# Designing an antibody Fv against a Thioclava PqqD family protein

The target is a PqqD family protein from Thioclava: MNAMSQYRVRSECVACPYGDGVAILDLNSNAYFSLDSIGAIVWNLLGDEKSVEEIIDTISGAYSVPRDTVAEDVSVLLTDLHENGLVEAS

The starting Fv, with each chain numbered sequentially: VH: QVQLVQSGAEVKKPGASVKVSCKASGYIFSFYYMNWMRQAPGQGLEWMGWIRRVFGQIKYADKFQGRVTFTLDTSISTAYMELSRLRSDDTAVYYCARNGPEDGRVVAYWGQGTLVTVSS VL: DVVMTQSPLSLPVTLGQPASISCRSSQSLLDSNGNTLLHWYLQKPGQSPQLLIYKVSNRFSGVPDRFSGSGSGTDFTLKISRVEAEDVGVYYCMQSLQAPYTFGQGTKLEIK

Modelled complex:
Amino acid sequence: MNAMSQYRVRSECVACPYGDGVAILDLNSNAYFSLDSIGAIVWNLLGDEKSVEEIIDTISGAYSVPRDTVAEDVSVLLTDLHENGLVEAS
Amino acid sequence: QVQLVQSGAEVKKPGASVKVSCKASGYIFSFYYMNWMRQAPGQGLEWMGWIRRVFGQIKYADKFQGRVTFTLDTSISTAYMELSRLRSDDTAVYYCARNGPEDGRVVAYWGQGTLVTVSS
Amino acid sequence: DVVMTQSPLSLPVTLGQPASISCRSSQSLLDSNGNTLLHWYLQKPGQSPQLLIYKVSNRFSGVPDRFSGSGSGTDFTLKISRVEAEDVGVYYCMQSLQAPYTFGQGTKLEIK
């Protein structure tokens, strides 16, 4: 299957603006995380229930990086968020 | 294409500091680990640590803790390594290197290296 | 710290012949997810290191299939099935299971 995995923010994770990024609390583990401004864009789009393809399109429009490279880079971040228990596959 | 371009060679006296730059292109800079290694002349490779901007994470090898500082300027996609209180045995080629996409612990793409010579 | 020990340290090889480099770690490099964090690099004369093999046996993009890696636990091997002139340089194994990440001493491959 050529489709990218889809993700959504876990409901137990709450976020607030912090600097130009976000701070995230996992209510289950009481762990804190922070994301910088570009990570916050991805997080906020996931919170708005955007698809991974929509996230890639948004980032590609804002950065001078080829779309295929953005897709790879976004996949790296999403995998990391998933491994830290912040997002789940949908 | 991932590219890492480092600043030019430096000559320093003992006790000084050096700041090596590593300009990245071809990827979203903050999503990846930037590693720093060094290689003394005729010697093997030594890992100094990594920095990752998106989570605000830094790891220094214990040997360099207190003397090395990693910073980033995301506006120009540039990583910096500063080593203070230099000694003659800090003479080495310093490398920046980014991880591969499969795992953050796999160091994959290397800069060209920056020779730092420490002599009295 | 995890100590990485390579043998041999010097490896003269006839063109077209196979070569084999051994790497031993002072402890298992297996993580809790089943990944073994052992990697191989080649540093050609005057160049930066380049990744050849990651996680024991995976060839990095653009690496010829004459390079292969194997091993488990603490004992690992890099093999070159037919050595070519462009394979000259110093080979390093490296572990990234735990900080500090550590390299072997290097194996200098030369054409004899």
């Amino acid at each position: 299957m050529n489709a990218m995995s889809q993700y959504r923010v876990r409901s137990e994770c709450v976020a607030c603006p912090y600097g130009d990024g976000v701070a995230i609390l996992d209510l289950n583990s009481n762990a804190y995380f922070s994301l910088d401004s570009i990570g916050a864009i991805v997080w906020n789009l996931l919170g708005d229930e955007k698809s991974v393809e929509e996230i890639i399109d948004t980032i590609s429009g804002a950065y001078s990086v080829p779309r295929d490279t953005v897709a790879e880079d976004v996949s790296v971040l999403l995998t990391d968020l998933h491994e830290n228990g912040l997002v789940e596959a949908s | 294409q991932v590219q890492l371009v480092q600043s030019g060679a430096e000559v320093k006296k003992p006790g000084a500091s050096v700041k090596v730059s590593c300009k990245a292109s071809g990827y979203i800079f903050s999503f990846y680990y930037m590693n720093w290694m060094r290689q003394a002349p005729g010697q093997g490779l030594e890992w100094m640590g990594w920095i990752r901007r998106v989570f605000g994470q830094i790891k220094y090898a214990d040997k360099f803790q207190g003397r090395v500082t990693f910073t980033l300027d995301t506006s120009i996609s540039t990583a910096y390594m500063e080593l203070s209180r230099l000694r003659s045995d800090d003479t080495a080629v310093y490398y920046c290197a980014r991880n591969g996409p499969e795992d953050g612990r796999v160091v994959a793409y290397w800069g060209q290296g920056t020779l730092v010579t420490v002599s009295s | 710290d995890v100590v990485m020990t390579q043998s041999p340290l010097s490896l003269p090889v006839t063109l077209g012949q196979p070569a084999s480099i051994s790497c031993r770690s002072s402890q298992s490099l297996l993580d809790s997810n089943g990944n073994t964090l052992l990697h191989w690099y080649l540093q050609k004369p005057g160049q930066s290191p380049q990744l050849l093999i990651y996680k024991v046996s995976n060839r990095f993009s653009g690496v010829p299939d004459r390079f292969s890696g194997s091993g488990s636990g603490t004992d690992f091997t890099l093999k070159i099935s037919r050595v070519e002139a462009e394979d000259v340089g110093v080979y390093y194994c490296m572990q990234s299971l735990q900080a500090p990440y550590t390299f072997g001493q290097g194996t200098k491959l030369e054409i004899k």

Every structure and binding outcome described here is a computed prediction, and none has been measured.

## CDR-H2 and its neighbours

Q: In trial 1, is heavy V54→G + F55→R likely to strengthen binding?

A: No, it probably weakens it greatly. In the starting design, our first incumbent, heavy V54 rests against target D36 and L77 and makes a backbone-to-backbone hydrogen bond with D36. Heavy F55 lies against target L35, L77, D80 and L81. The variant cannot be placed reliably on the target. Removing one nonpolar side chain and charging the other plausibly spoils the fit to these leucines, though the two effects cannot be separated.

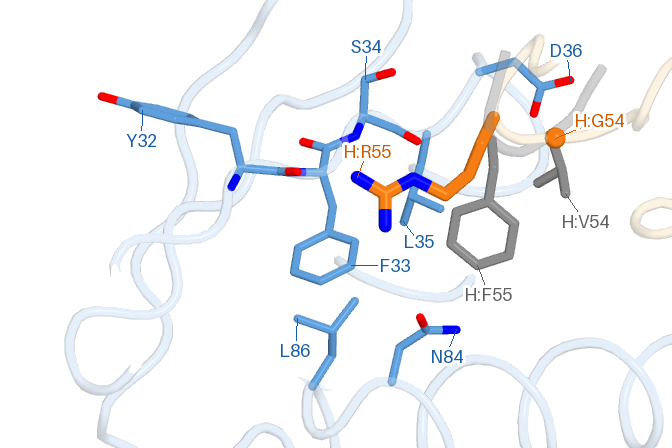
Heavy V54→G + F55→R laid onto the earlier pose near target L35, D36 and N84, with old side chains gray, new ones orange and target residues blue. Here and below, any dashes link polar atoms that lie close in one sampled model; the description keeps to bonds found in a majority of the models.

Q: If the heavy R52→L + R53→K variant of trial 2 were made, would it lose grip on the target?

A: No, its grip is predicted to tighten greatly. Heavy R52 forms a salt bridge with target D80, whereas leucine makes no lasting contact. Heavy R53 only leans on target D36, whereas lysine forms a salt bridge with it. Better charge pairing at D36 may explain the gain, but either mutation could be responsible. Both carry forward in the new incumbent.

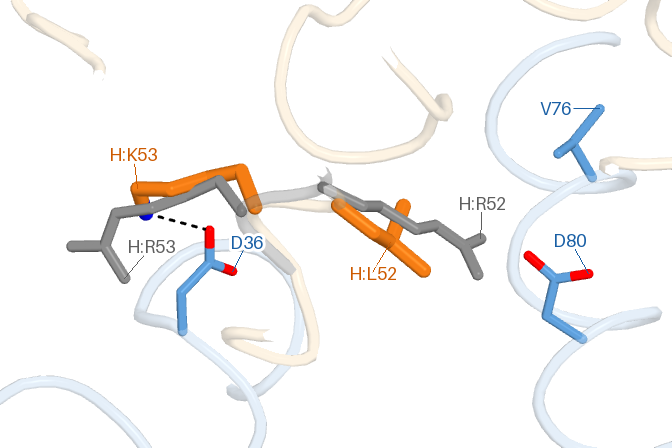
Heavy R52→L + R53→K, with target D36, V76 and D80.

Q: Does binding survive heavy I28→D + V54→G intact in trial 3?

A: No, predicted binding weakens sharply. Heavy I28 sits against target I38, V70 and D73, with a backbone hydrogen bond to D73, while heavy V54 meets target D36 and L77. No dependable pose emerges for the variant. Aspartate would put a negative charge beside target D73, and glycine would remove the valine's packing, so both are suspects.

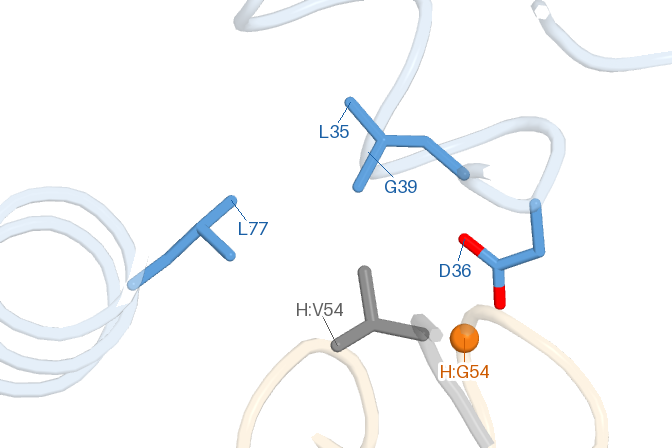
Heavy V54→G laid onto the earlier pose, with target L35, D36 and L77.

Q: Trial 4, heavy F55→Y: good idea or bad idea for binding?

A: Bad idea; predicted binding drops steeply. Tyrosine keeps the phenylalanine's contacts with target L35, D80 and L81 and reaches target F33. It also adds hydrogen bonds to target D80 and N84, and a backbone one to target S34. These richer contacts do not explain the loss. One possibility is that burying the hydroxyl costs more than its hydrogen bonds repay.

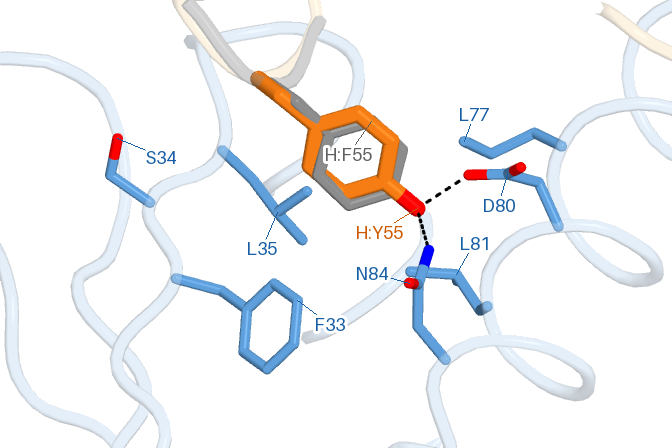
Heavy F55→Y among target F33, S34, L35, D80, L81 and N84.

Q: Is heavy Y27→G + F55→Y, trial 5, likely to strengthen binding?

A: No, it probably weakens it severely. In the incumbent, heavy Y27 only grazes target V65, T69 and D73, while heavy F55 presses on target L35, D80 and L81. The variant has no convincing bound arrangement. Since heavy F55→Y is costly alone, this result says little about the glycine.

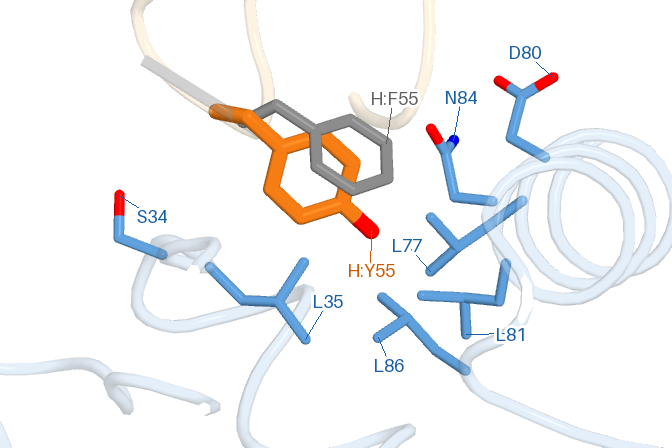
Heavy F55→Y laid onto the earlier pose, with target L35, L77, D80 and L81.

## CDR-H1 and the surrounding loops

Q: If the heavy S30→L variant of trial 6 were made, would it lose grip?

A: Yes, its grip is expected to loosen a great deal. Heavy S30 hydrogen-bonds to target D36, and with leucine the binder's placement becomes uncertain. Leucine has no hydroxyl to offer the carboxylate and needs more room, which suggests that this spot suits a small polar side chain.

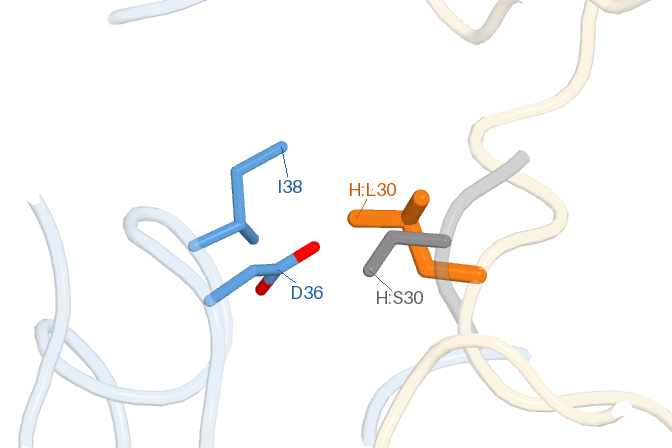
Heavy S30→L beside target D36 and I38.

Q: In trial 7, does binding survive heavy I28→H intact?

A: No, modelled binding is far weaker. The isoleucine nestles against target I38, V70 and D73, but the histidine variant yields no trustworthy contacts. Histidine could in principle keep the backbone hydrogen bond to target D73, so the likelier problem is a flat, polar ring replacing a branched hydrocarbon.

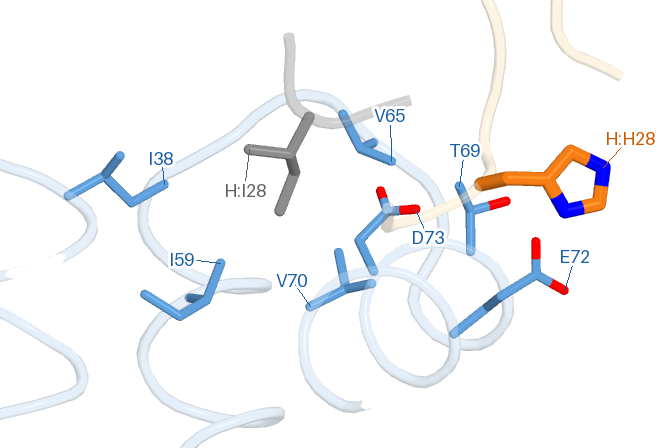
Heavy I28→H laid onto the earlier pose, with target I38, V70 and D73.

Q: Heavy F31→Y in trial 8: good idea or bad idea?

A: Bad idea; computed affinity falls a long way. Heavy F31 fits among target I38, D73, V74 and L77, a mostly nonpolar patch formed by helices. With tyrosine, no reliable complex is found. The added hydroxyl may lack either space or a hydrogen-bonding partner there.

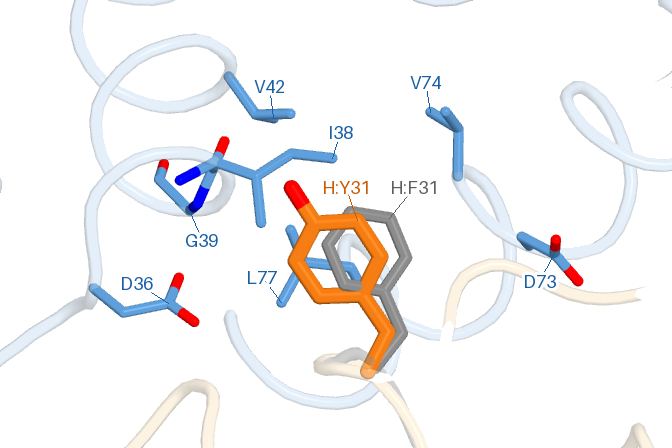
Heavy F31→Y laid onto the earlier pose, with target I38, D73, V74 and L77.

Q: Is heavy F31→L, trial 9, likely to strengthen binding?

A: No, it probably weakens it greatly. The ring that meets target I38, D73, V74 and L77 is gone, and the pose is again uncertain. Leucine is nonpolar too, so hydrophobicity alone seems insufficient. Together with trial 8, this suggests that the patch needs the size and flat shape of an unsubstituted phenyl ring.

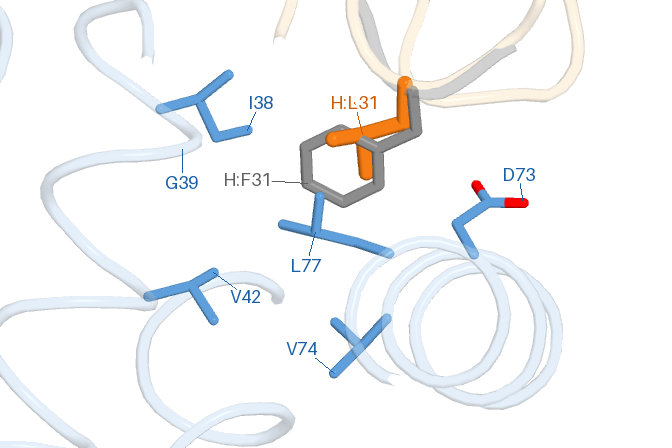
Heavy F31→L laid onto the earlier pose, with target I38, V42, V74 and L77.

Q: If the heavy F29→I + D103→G variant of trial 10 were made, would it lose grip?

A: No, its grip is predicted to tighten. Neither position touches the target consistently, before or after, so contacts do not explain the gain. The isoleucine might adjust how CDR-H1 sits, or removing a negative charge from CDR-H3 might ease the approach to an acidic surface. Both mutations join heavy L52 and K53 in the new incumbent.

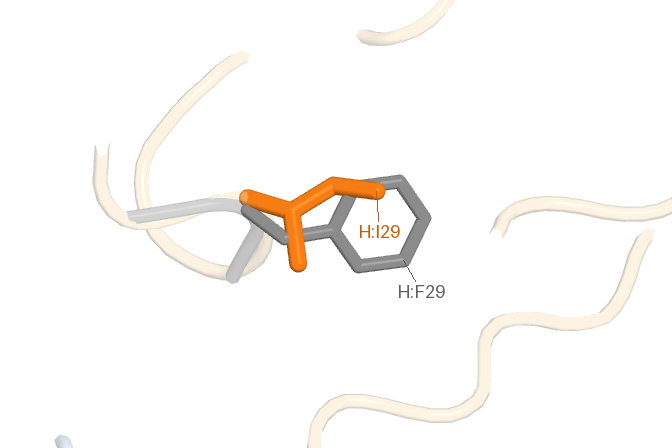
Heavy F29→I, with no target residue near enough to draw.

Q: Does binding survive heavy Y32→F + K53→V intact in trial 11?

A: No, it is predicted to weaken badly. Heavy F32 still lies against target D73 and V76 but loses the tyrosine's hydrogen bond to D73. Heavy V53 merely brushes target D36, where lysine makes a salt bridge. Elsewhere, heavy Y33 gains contact with target D80, heavy R98 forms a salt bridge with target E72, and heavy F55 trades target L77 and D80 for N84. The lost polar bonds to the aspartates plausibly outweigh these additions, though neither mutation is tested alone.

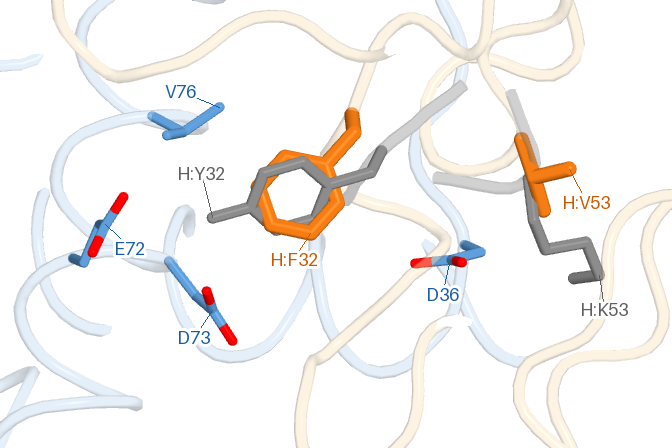
Heavy Y32→F + K53→V, with target D36, E72, D73 and V76.

Q: Trial 12, heavy S30→P + Y32→S: good idea or bad idea for binding?

A: Bad idea; expected binding drops sharply. In the incumbent, heavy S30 hydrogen-bonds to target D36, and heavy Y32 bonds to target D73 while covering V76. The variant finds no well-defined position. Proline removes a hydroxyl and constrains the backbone, while serine lacks tyrosine's reach and ring, so either could do the damage.

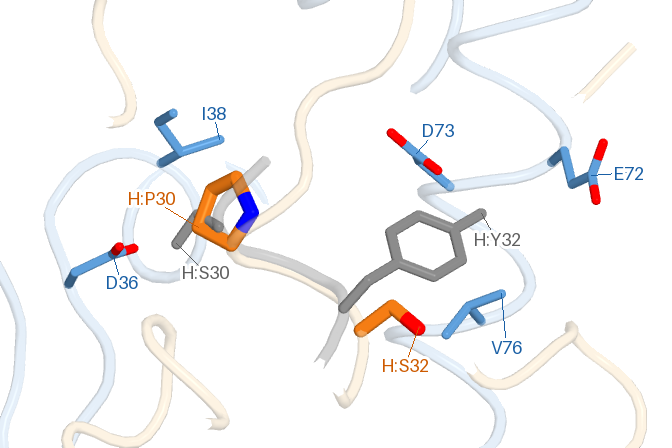
Heavy S30→P + Y32→S, with target D36, I38, D73 and V76.

Q: In trial 13, is heavy Y32→N + V54→Y likely to strengthen binding?

A: No, it probably makes it much weaker. Heavy N32 keeps a hydrogen bond to target D73 but loses the ring's packing on D73 and V76. Heavy Y54 keeps the backbone bond to target D36 and the contact with L77, now also touching target L35 and hydrogen-bonding to D80.

The pose shifts, however. Heavy I28 loses its hold on target D73, which forms a salt bridge with heavy R98, and heavy F55 leaves target L77 while gaining F33 and N84. The bulkier residue at heavy 54, the smaller one at heavy 32, or both may unseat the loops.

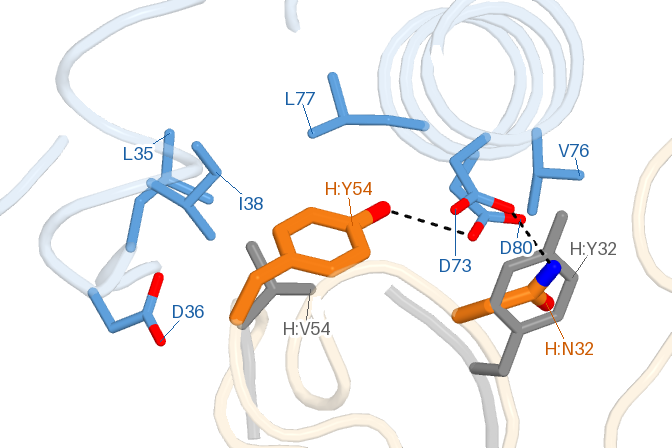
Heavy Y32→N + V54→Y, with target L35, D36, D73, L77 and D80.

Q: If the heavy N99→L + light L37→F variant of trial 14 were made, would it lose grip?

A: Yes, its predicted grip loosens, though less than in the earlier losses. These positions lie in CDR-H3 and CDR-L1, and neither the old nor the new residues make stable contact with the target. The contacts offer no explanation, although larger nonpolar side chains could disturb packing within the Fv.

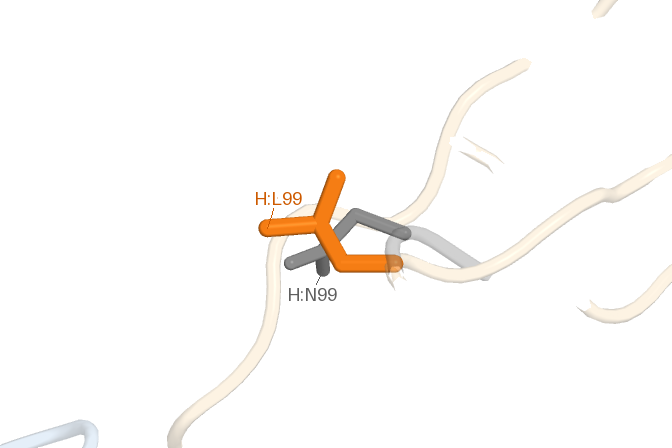
Heavy N99→L, with no target residue close enough to show.

## Around target D36 and D73

Q: Does binding survive heavy K53→R + V54→L intact in trial 15?

A: No, computed binding weakens drastically. The incumbent pairs heavy K53 with target D36 and tucks heavy V54 against target D36 and L77. The variant cannot be positioned with confidence. Arginine at heavy 53 is compatible with a defined pose in the starting design, so suspicion leans toward the leucine, which may crowd the close backbone approach to target D36.

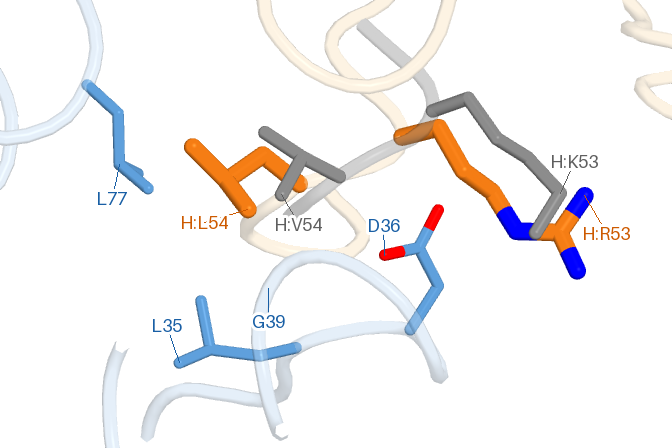
Heavy K53→R + V54→L, with target L35, D36 and L77.

Q: Heavy K53→Q + V54→L in trial 16: good idea or bad idea?

A: Bad idea; predicted affinity plunges. Neutral glutamine cannot reproduce the lysine's salt bridge to target D36, leucine again replaces the valine beside target L77, and no credible pose results. The shared heavy V54→L may account for both this result and trial 15, but it is never tested alone.

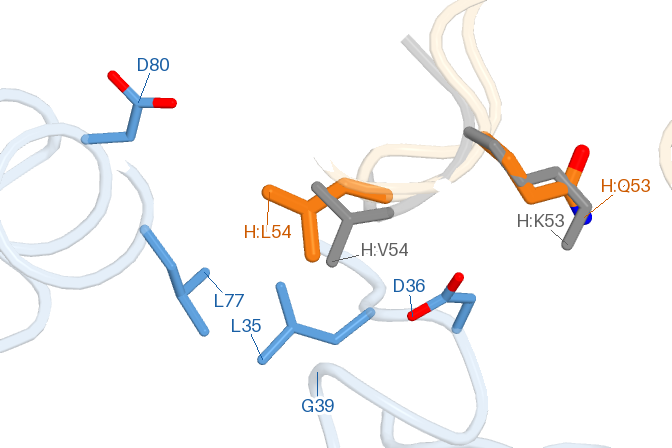
Heavy K53→Q + V54→L, with target L35, D36, L77 and D80.

Q: Is heavy K53→H, trial 17, likely to strengthen binding?

A: Yes, predicted binding improves. The lysine's salt bridge to target D36 gives way to a histidine that both hydrogen-bonds to that aspartate and rests against it. A salt bridge is apparently not required here, and a polar bond combined with a snug fit may serve better. Heavy H53 carries forward in the new incumbent.

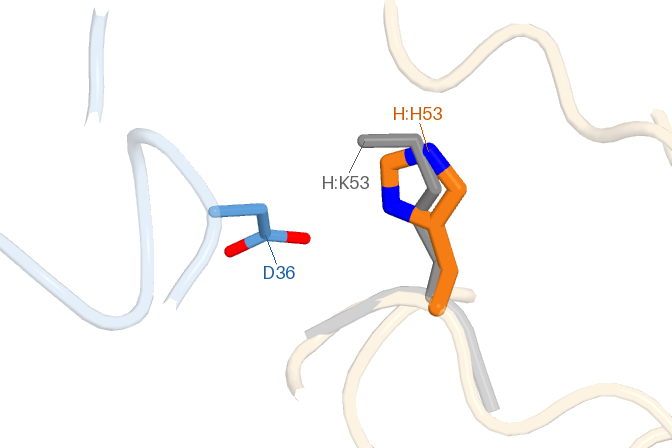
Heavy K53→H beside target D36.

Q: If the heavy Y27→L variant of trial 18 were made, would it lose grip?

A: No, its grip is expected to stay about the same. Tyrosine only skims target T69 and D73, and leucine skims D73 alone. Meanwhile heavy Y33 picks up target D80, and heavy F55 exchanges target L77 and D80 for F33 and N84. Heavy 27 seems peripheral enough to tolerate this swap. With no clear gain, the incumbent stays.

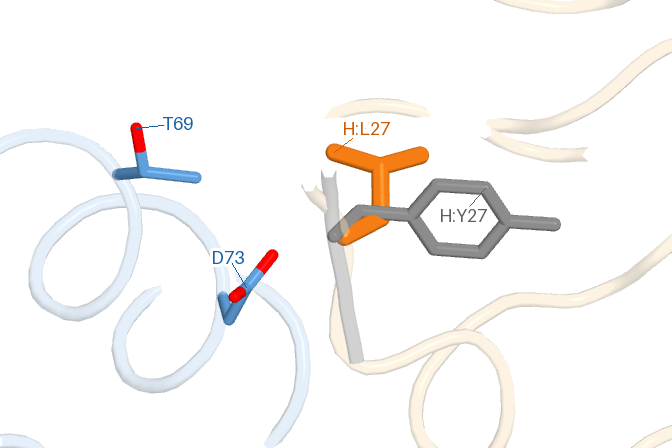
Heavy Y27→L near target T69 and D73.

## The whole interface

The overall best is the design from trial 17, carrying heavy F29→I + R52→L + R53→H + D103→G and an unchanged light chain. It is predicted to bind far better than the start, and its interface is modelled with confidence.

Its sequence: VH: QVQLVQSGAEVKKPGASVKVSCKASGYIISFYYMNWMRQAPGQGLEWMGWILHVFGQIKYADKFQGRVTFTLDTSISTAYMELSRLRSDDTAVYYCARNGPEGGRVVAYWGQGTLVTVSS VL: DVVMTQSPLSLPVTLGQPASISCRSSQSLLDSNGNTLLHWYLQKPGQSPQLLIYKVSNRFSGVPDRFSGSGSGTDFTLKISRVEAEDVGVYYCMQSLQAPYTFGQGTKLEIK

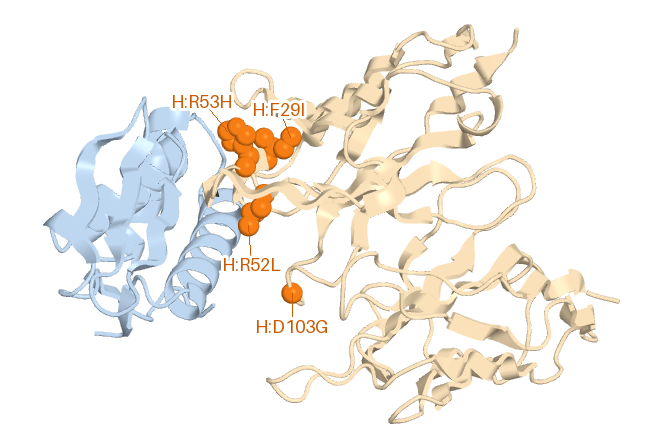
The whole final complex, with the target pale blue, the binder pale orange and side chains that differ from the start as orange spheres.

The predictions favor a binder whose CDR-H1 and CDR-H2 cover the target's nonpolar surface with closely fitting side chains. That means a branched hydrocarbon at heavy I28 against target I38, a phenyl ring at heavy F31 against target I38 and L77, and another at heavy F55 against target L35, L77 and L81. Compact valine appears best at heavy 54, although its replacements all come paired with other mutations.

They also favor hydrogen-bond donors for the target's aspartates: small heavy S30 and heavy H53 for target D36, and heavy Y32 for target D73, with its ring over target V76. Backbone hydrogen bonds from heavy V54 and I28 engage the same aspartates. A salt bridge to target D80 appears dispensable. Heavy I29, L52 and G103 make no lasting target contact, and their individual contributions are unknown.

The predictions argue against tyrosine at heavy 31 or 55, leucine at heavy 30 or 31, and polar or acidic residues at heavy 28. Less certainly, they discourage resizing heavy V54 or giving up the ring or hydroxyl of heavy Y32. On this target, they favor a precise fit over additional contacts.